# Shaping a minibinder against a Shewanella DUF4440 protein

The starting design is a helical minibinder of 73 residues that meets its target, a DUF4440 domain-containing protein from Shewanella, mainly through helix 2 and its C-terminal end.

Target: MRQTIIELELALLSPEVRCDANVLDELIHADFLEVGATGMSFGKPEVLARLPKEKPPAFKISDMQYRLLSENLAQLNYRACFKPVNEVDKRYSLRTSLWKCDGGRWQMIYHQGTPCAPFF

Starting design: GLTQEELEEMAENVDKQLKEKGITKDQFYDARAILDAEDEDFSELSEEQLKYVKDVYEILKENNAFKYFKGDL

A model of the two together, with the target as the first chain:
Amino acid sequence: MRQTIIELELALLSPEVRCDANVLDELIHADFLEVGATGMSFGKPEVLARLPKEKPPAFKISDMQYRLLSENLAQLNYRACFKPVNEVDKRYSLRTSLWKCDGGRWQMIYHQGTPCAPFF
Amino acid sequence: GLTQEELEEMAENVDKQLKEKGITKDQFYDARAILDAEDEDFSELSEEQLKYVKDVYEILKENNAFKYFKGDL
Repeated sequence: MRQTIIELELALLSPEVRCDANVLDELIHADFLEVGATGMSFGKPEVLARLPKEKPPAFKISDMQYRLLSENLAQLNYRACFKPVNEVDKRYSLRTSLWKCDGGRWQMIYHQGTPCAPFF
Repeated sequence: GLTQEELEEMAENVDKQLKEKGITKDQFYDARAILDAEDEDFSELSEEQLKYVKDVYEILKENNAFKYFKGDL
């Protein structure tokens, strides 16, 4: 279960999955919520509109932590960095994701990136 | 970076301007995805899409908001 949830997160961050709207639709829960830097919330419609069209970020992931909160709810916390297109500097963040199991299918129901100082 | 007060003011201005143009959340998400697209191919957009894509572009540019109005995933 731990490895399965971690592999699902990494798949969502990968170029192969991000360009495939059908796979995204399967992995993102209908009630998905993300909170951005301005305090605005984003849902599944924003993910399905944005990810397949944008240039895939080359995420580098480290310090993956897993917590099973209930039999049907898992939490991931990790460090991410990537270099945005047309920017000199990398962006660093601490990420939180929740995965929910409904009817034997795990789907991401929450994501949040907190900008942070560079890490080594 | 912007202070919390500056971020809130920018978000309120963008939201107000989107409402004044009659731009729905779904239209905003579609416009944002088109503007951020790798290929930037506008040739297959409908007349309606071209209008709200242009309006969203101008609103984000005026408010220096391109960095902020999308998810992090």

On binder helix 2, Tyr29 rests against target Pro45 and Glu46, Asp30 forms a salt bridge with target Lys53, and Ala33 lies against target Ala49 and Lys53. On helix 4, Tyr68 and Phe69 meet target Thr38 and Met40. The tail's backbone hydrogen-bonds to target Arg18, Glu34, Glu46, Arg50 and Arg95, and its last residue, Leu73, nestles against target Val47, Met108 and His111.

All complexes here are modeled, and the binding outcomes are predictions drawn from them, not measurements.

## Step 1: Y29F + D72G

Predicted binding is weaker with Y29F + D72G than for the starting design. Binder Tyr29 loses its hydroxyl, and Asp72, whose backbone bonds to target Glu34 and Arg95, becomes glycine. The variant cannot be placed reliably, but a more flexible tail may be harder to order.

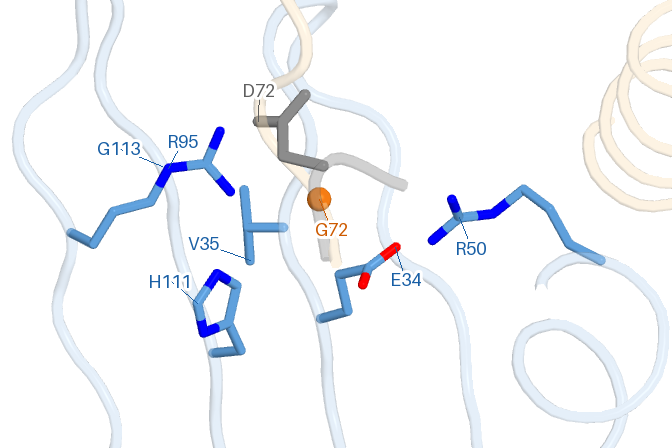
D72G near target Glu34, Arg50 and Arg95, with the old side chain gray, the new orange and target residues blue. The close-ups each come from a single predicted structure, whose polar contacts are dashed; some don't hold up in repeat predictions, and the text doesn't count them.

## Step 2: D36T + D72P

D36T + D72P is expected to reduce affinity. Binder Asp36 only grazes target Glu54. Proline at 72 removes a backbone NH and restricts the tail's shape, which could disturb its bonds to target Glu34 and Arg95, although no dependable complex confirms this.

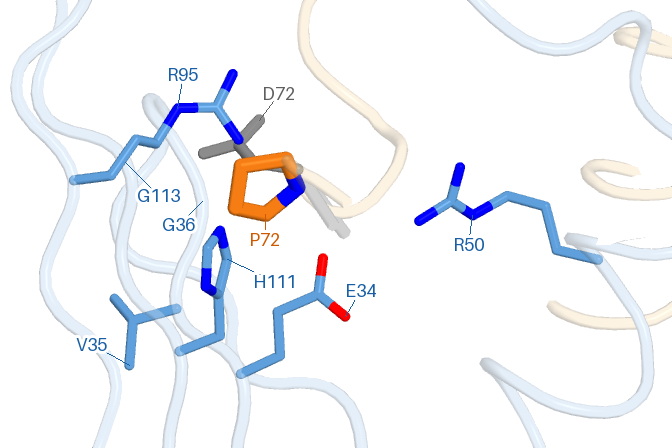
D72P beside target Glu34, Gly36 and Arg95.

## Step 3: N13D + I34S

Predicted affinity falls with N13D + I34S. Binder Asn13, on helix 1, has no lasting target contact, and Ile34 merely brushes target Lys53. The variant's placement is uncertain, and these sparse contacts do not explain the loss.

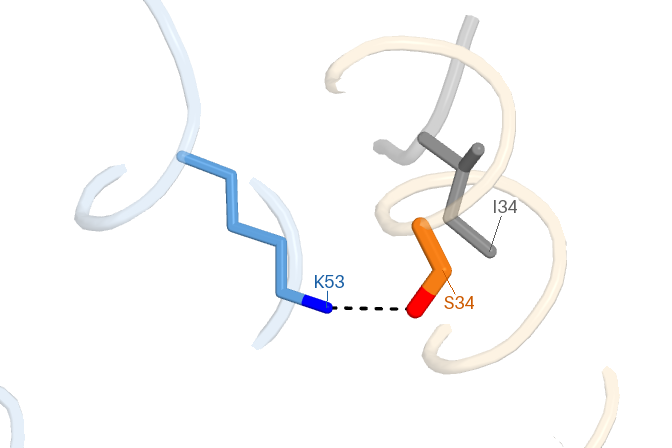
I34S beside target Lys53.

## Step 4: A33D + D36W

A33D + D36W is predicted to weaken binding. Binder Ala33 fits against target Ala49 and Lys53, where a carboxylate may be costly to desolvate, while tryptophan adds bulk near target Glu54. Without a trustworthy model, either could be responsible.

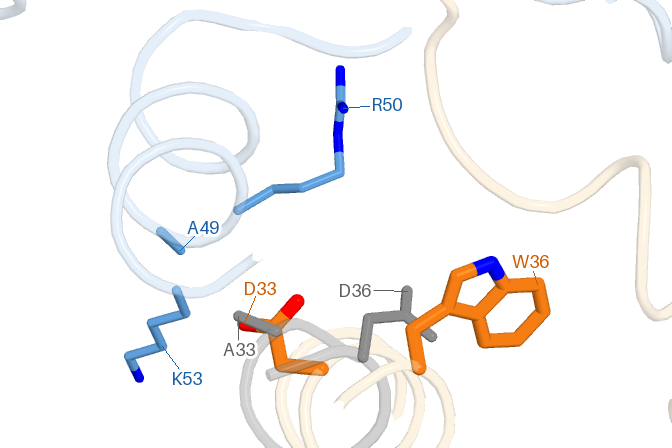
A33D + D36W with target Ala49, Arg50 and Lys53.

## Step 5: Y68N + F69M

With Y68N + F69M, predicted binding is reduced. Helix 4 gives up the rings that cover target Thr38 and Met40, and no clear binding mode emerges. Polar asparagine and flexible methionine may be poor substitutes for those broad surfaces.

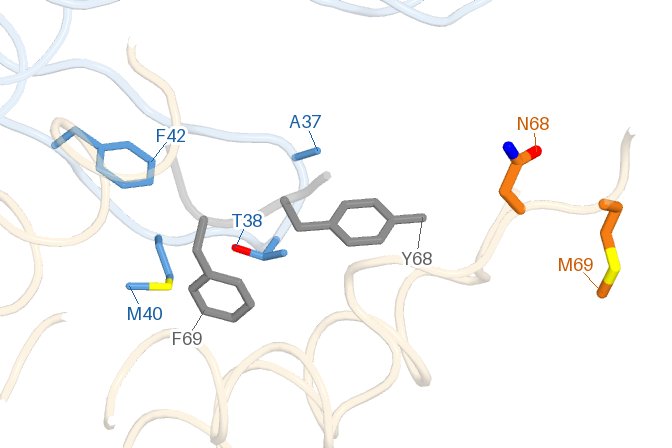
Y68N + F69M laid onto the earlier pose, near target Thr38 and Met40.

## Step 6: D26E + A33P

Predicted affinity rises with D26E + A33P, and this variant becomes the current lead. Neither residue at binder position 26 holds a steady contact, while Pro33 keeps alanine's contact with target Ala49 but not Lys53.

Elsewhere, binder Ala11 reaches target Thr38, and binder Phe28 and Tyr29 reach target Met40, although the salt bridge from Asp30 to target Lys53 is among the contacts lost. Proline may adjust helix 2 toward more nonpolar packing, but its effect is not isolated.

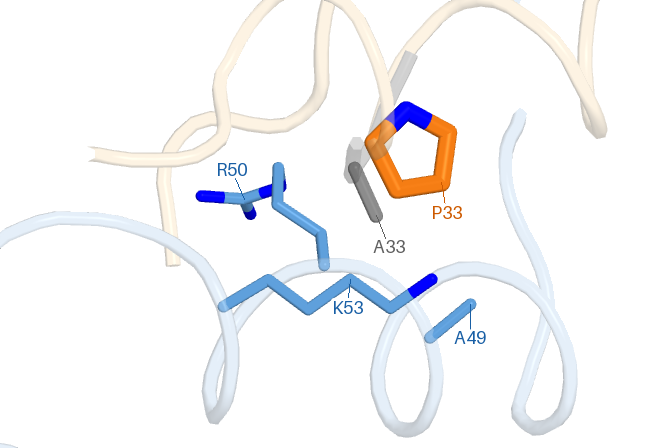
A33P with target Ala49, Arg50 and Lys53.

## Step 7: Y29F + L73E

Y29F + L73E is expected to reduce affinity sharply. In the current lead, Tyr29 hydrogen-bonds to the backbone of target Ser41, and Leu73 sits against target Leu12, Met108 and His111. Phenylalanine lacks the bonding hydroxyl, and glutamate probably suits that largely nonpolar pocket poorly. The variant finds no convincing fit.

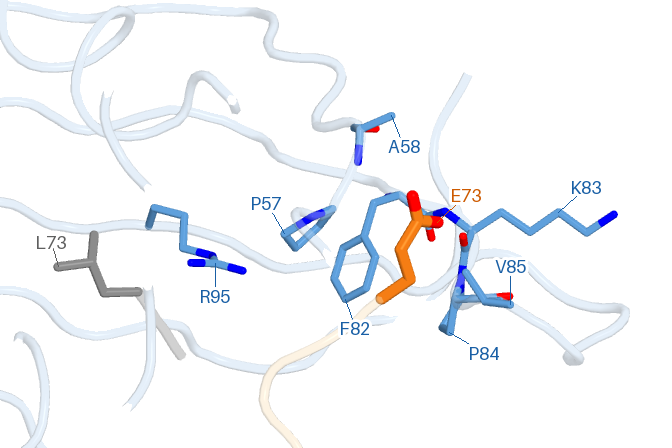
L73E laid onto the earlier pose, with target Pro57, Phe82 and Arg95.

## Step 8: K67Y + G71L

Predicted binding is much weaker with K67Y + G71L. Binder Lys67 only skims target Glu87 and Arg91, whereas the Gly71 backbone bonds to target Arg50. The new arrangement is unresolved, but leucine may crowd the tail or disfavor a bend that glycine allows.

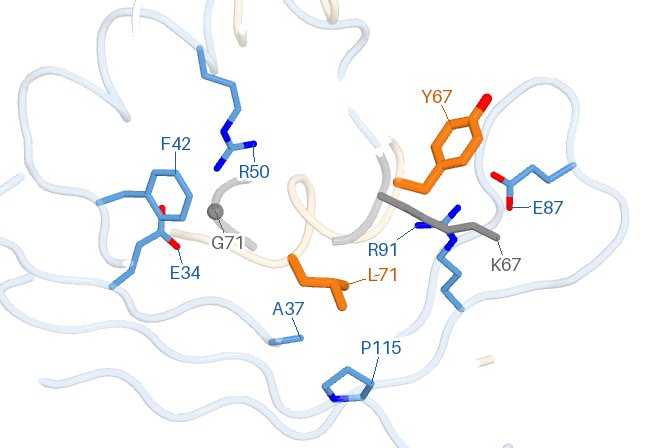
K67Y + G71L laid onto the earlier pose, near target Arg50, Glu87 and Arg91.

## Step 9: Y29F + K70F

For Y29F + K70F, predicted affinity falls steeply. Binder Lys70 lies against the like-charged target Arg50 but pairs with target Glu54. The two phenylalanines can make neither that salt bridge nor Tyr29's bond to target Ser41, which may explain why no reliable complex results.

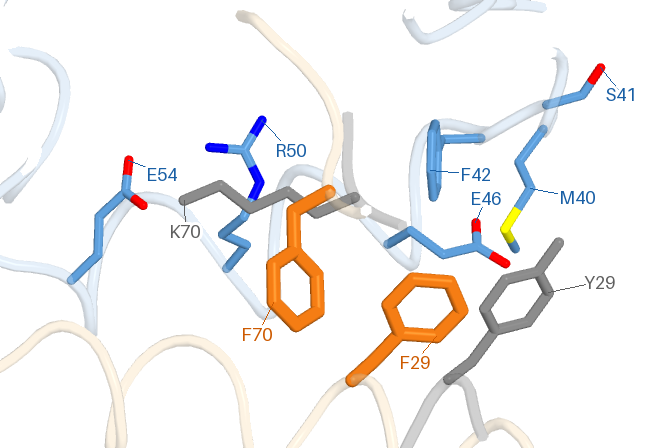
Y29F + K70F with target Ser41, Arg50 and Glu54.

## Step 10: K70F + D72G

K70F + D72G is predicted to weaken binding greatly. The tail loses the charge that pairs with target Glu54 and presumably loosens where it bonds to target Glu34 and Arg95. Its new position is uncertain, and the two effects cannot be separated.

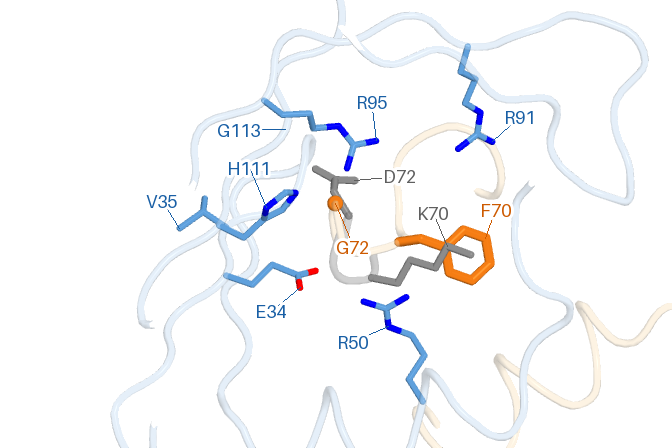
K70F + D72G near target Glu34, Arg50 and Arg95.

## Step 11: D36K + F69W

Predicted binding is strongly reduced by D36K + F69W. Lysine at binder position 36 should relieve repulsion from target Glu54, but tryptophan may be too large for Phe69's place against target Thr38 and Met40. The model is too uncertain to check either idea.

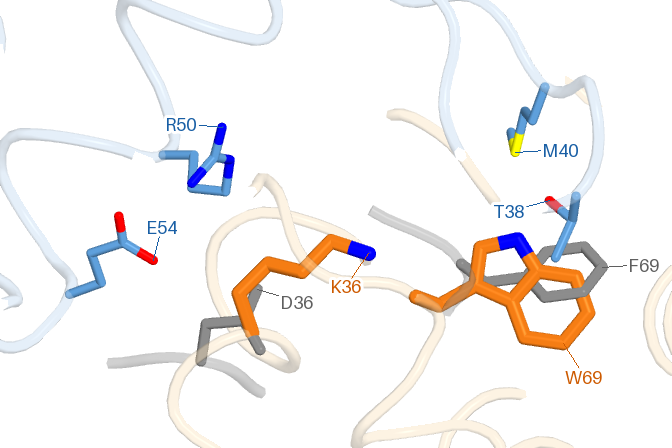
D36K + F69W laid onto the earlier pose, with target Thr38, Met40 and Glu54.

## Step 12: L7K + Y29S

With L7K + Y29S, predicted affinity falls markedly. Binder Leu7 has only glancing contact with target Ala37, but Tyr29 lies across target Met40, Phe42 and Glu46. Serine cannot fill that space, a plausible reason why the variant has no well-defined placement.

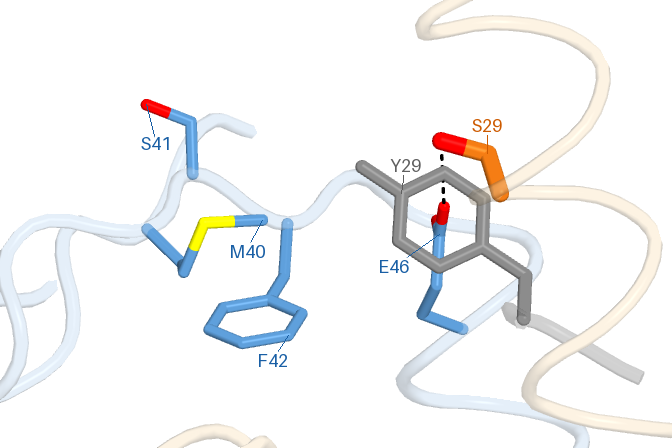
Y29S with target Met40, Ser41, Phe42 and Glu46.

## Step 13: R32L + K70Y

R32L + K70Y is expected to enhance affinity greatly, and both mutations join the current lead. Binder position 32 has no persistent target contact before or after. Tyr70 trades lysine's salt bridge, and its proximity to target Arg50, for packing against target Glu54, Pro57 and Phe82. Its hydroxyl bonds to the backbone of target Lys55, and its own backbone to target Arg91.

The binder shifts, bringing Leu7 to target Thr38 and Lys25 to target Ser41 and Glu46, while Tyr29 loses its bond to Ser41. A ring with a polar tip seems well suited here, though Leu32 may also contribute.

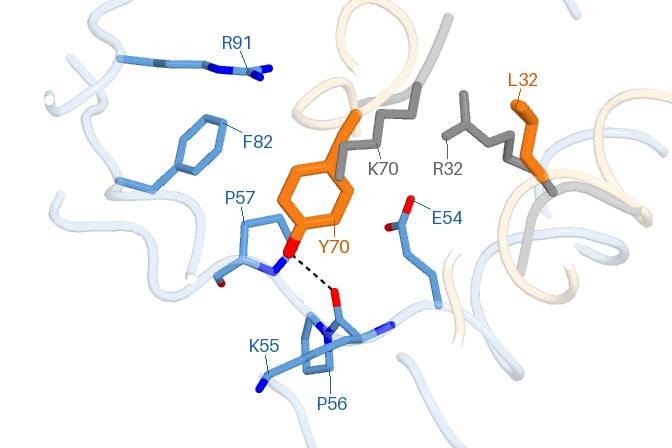
R32L + K70Y near target Lys55, Pro57 and Phe82, with the old binder laid onto the new pose.

## Step 14: Y29F + D72G

Applied to the current lead, Y29F + D72G is predicted to weaken binding. Binder Phe29 keeps tyrosine's contacts with target Phe42, Glu46 and Arg50 and adds Met40, which binder Phe28 loses. Gly72 bonds to target Arg95 and removes a repulsion from target Glu34, but gives up aspartate's contacts with target Gly36 and Ala37. Those losses and added flexibility may outweigh the gains.

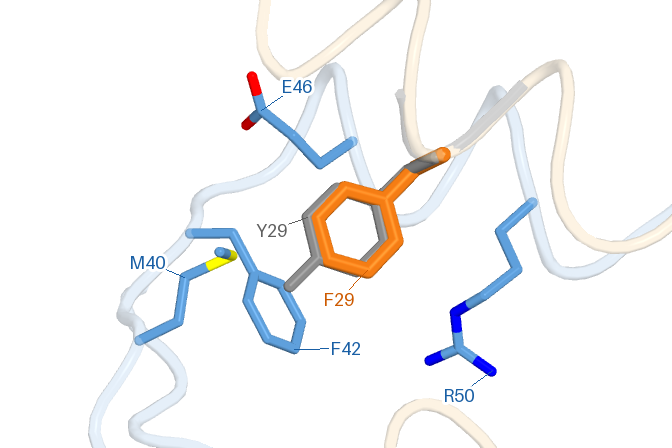
Y29F with target Met40, Phe42, Glu46 and Arg50.

## Step 15: K25S + L73D

Predicted binding is far weaker with K25S + L73D. Serine is probably too short to replace binder Lys25 at target Ser41 and Glu46. Aspartate puts a charge where Leu73 meets target Leu12, Phe32, Met108 and His111, likely a costly exchange, though the variant cannot be positioned with confidence.

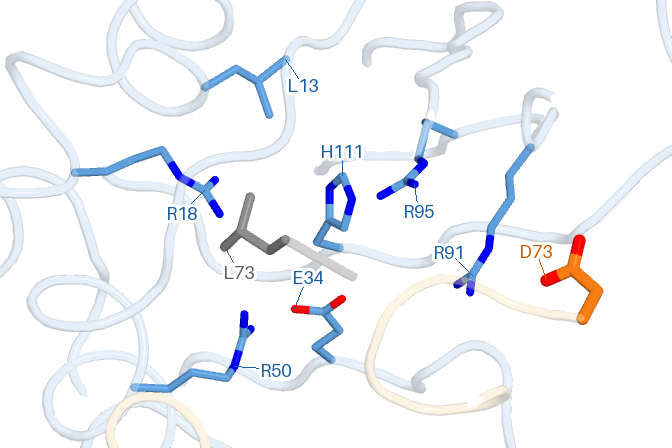
L73D laid onto the earlier pose, near target Arg18, Glu34 and His111.

## Step 16: K67W + D72N

Predicted affinity falls sharply with K67W + D72N. Binder Trp67 lies against target Phe82 and Arg91, replacing a backbone bond to Arg91. Asn72 exchanges contacts with target Gly36 and Ala37 for bonds to target Glu34, Arg95 and Gly113. These look favorable locally, but the binder shifts and loses the Leu7 and Lys25 contacts gained in step 13, which may cost more.

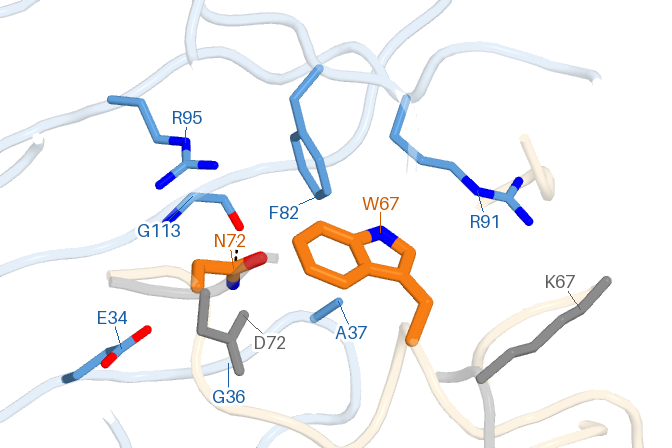
K67W + D72N with target Glu34, Phe82, Arg91 and Gly113.

## Step 17: Q27S + Y70D

Q27S + Y70D is expected to reduce affinity greatly. Binder position 27 makes no steady contact in either form. Asp70 loses tyrosine's hold on target Lys55, Pro57 and Phe82, resting instead against target Arg50 near the like-charged Glu54. The binder moves, and Leu7 and Lys25 lose contacts too. Y70D is therefore the likelier cause.

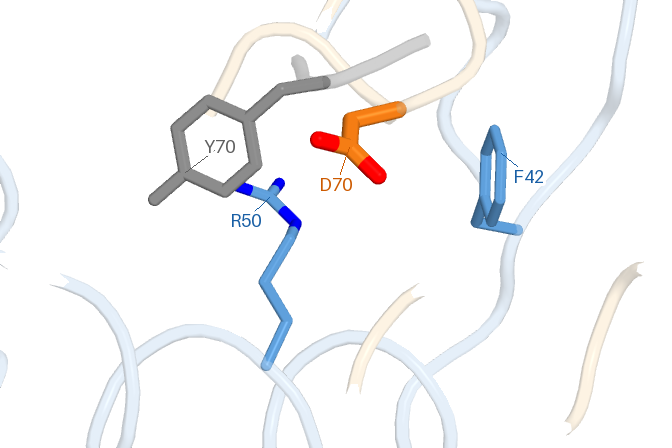
Y70D near target Phe42 and Arg50, with the old binder laid onto the new pose.

## Step 18: E26F + L73R

With E26F + L73R, predicted binding is heavily reduced. In the current lead, Glu26 touches target Pro45 and bonds through its backbone to target Glu46. Arginine at 73 brings a long, charged side chain to leucine's pocket, near target Arg50. That mismatch is a plausible cause, but no credible complex is obtained.

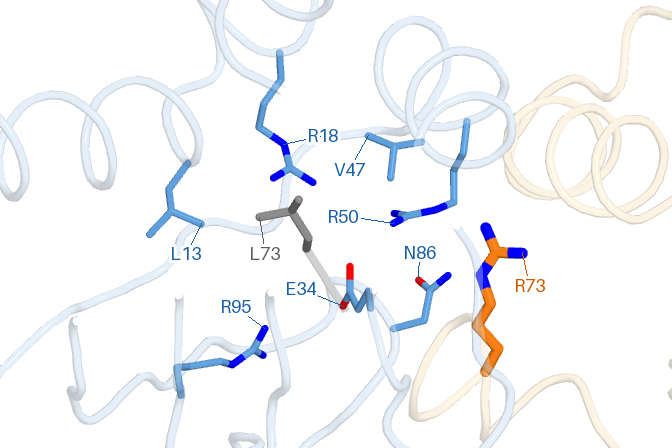
L73R laid onto the earlier pose, near target Arg18, Glu34 and Arg50.

## The final design and what the target wants

The best design carries D26E + R32L + A33P + K70Y, and its predicted binding is much stronger than at the start, with a confidently modeled interface.

Final design: GLTQEELEEMAENVDKQLKEKGITKEQFYDALPILDAEDEDFSELSEEQLKYVKDVYEILKENNAFKYFYGDL

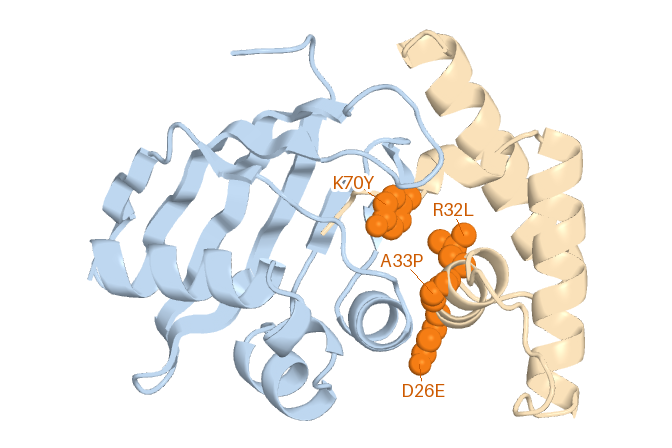
The final complex, with the target pale blue, the binder pale orange and side chains that differ from the start as orange spheres.

Because mutations come in pairs, preferences at single positions are inferences. In the binder's tail, the predictions favor nonpolar Leu73 against target Leu12, Phe32, Met108 and His111, and Tyr70 against target Pro57 and Phe82, with its hydroxyl reaching the Lys55 backbone. Between them, they favor keeping Gly71 and Asp72, despite the nearby target Glu34.

On the binder's helices, they favor aromatic Phe28 and Phe69 around target Met40, Tyr29 against target Phe42, Glu46 and Arg50, and compact Pro33. Long Lys25 reaches target Ser41, while acidic Asp30 and Glu38 pair with target Lys53 and Lys55.

The predictions disfavor variants with a charge at 73, phenylalanine or aspartate at 70, bulk at 71, or the replacements tried at 29, 69 and 72. They also suggest that new local contacts are worth little if the rest of the binder is pulled out of place.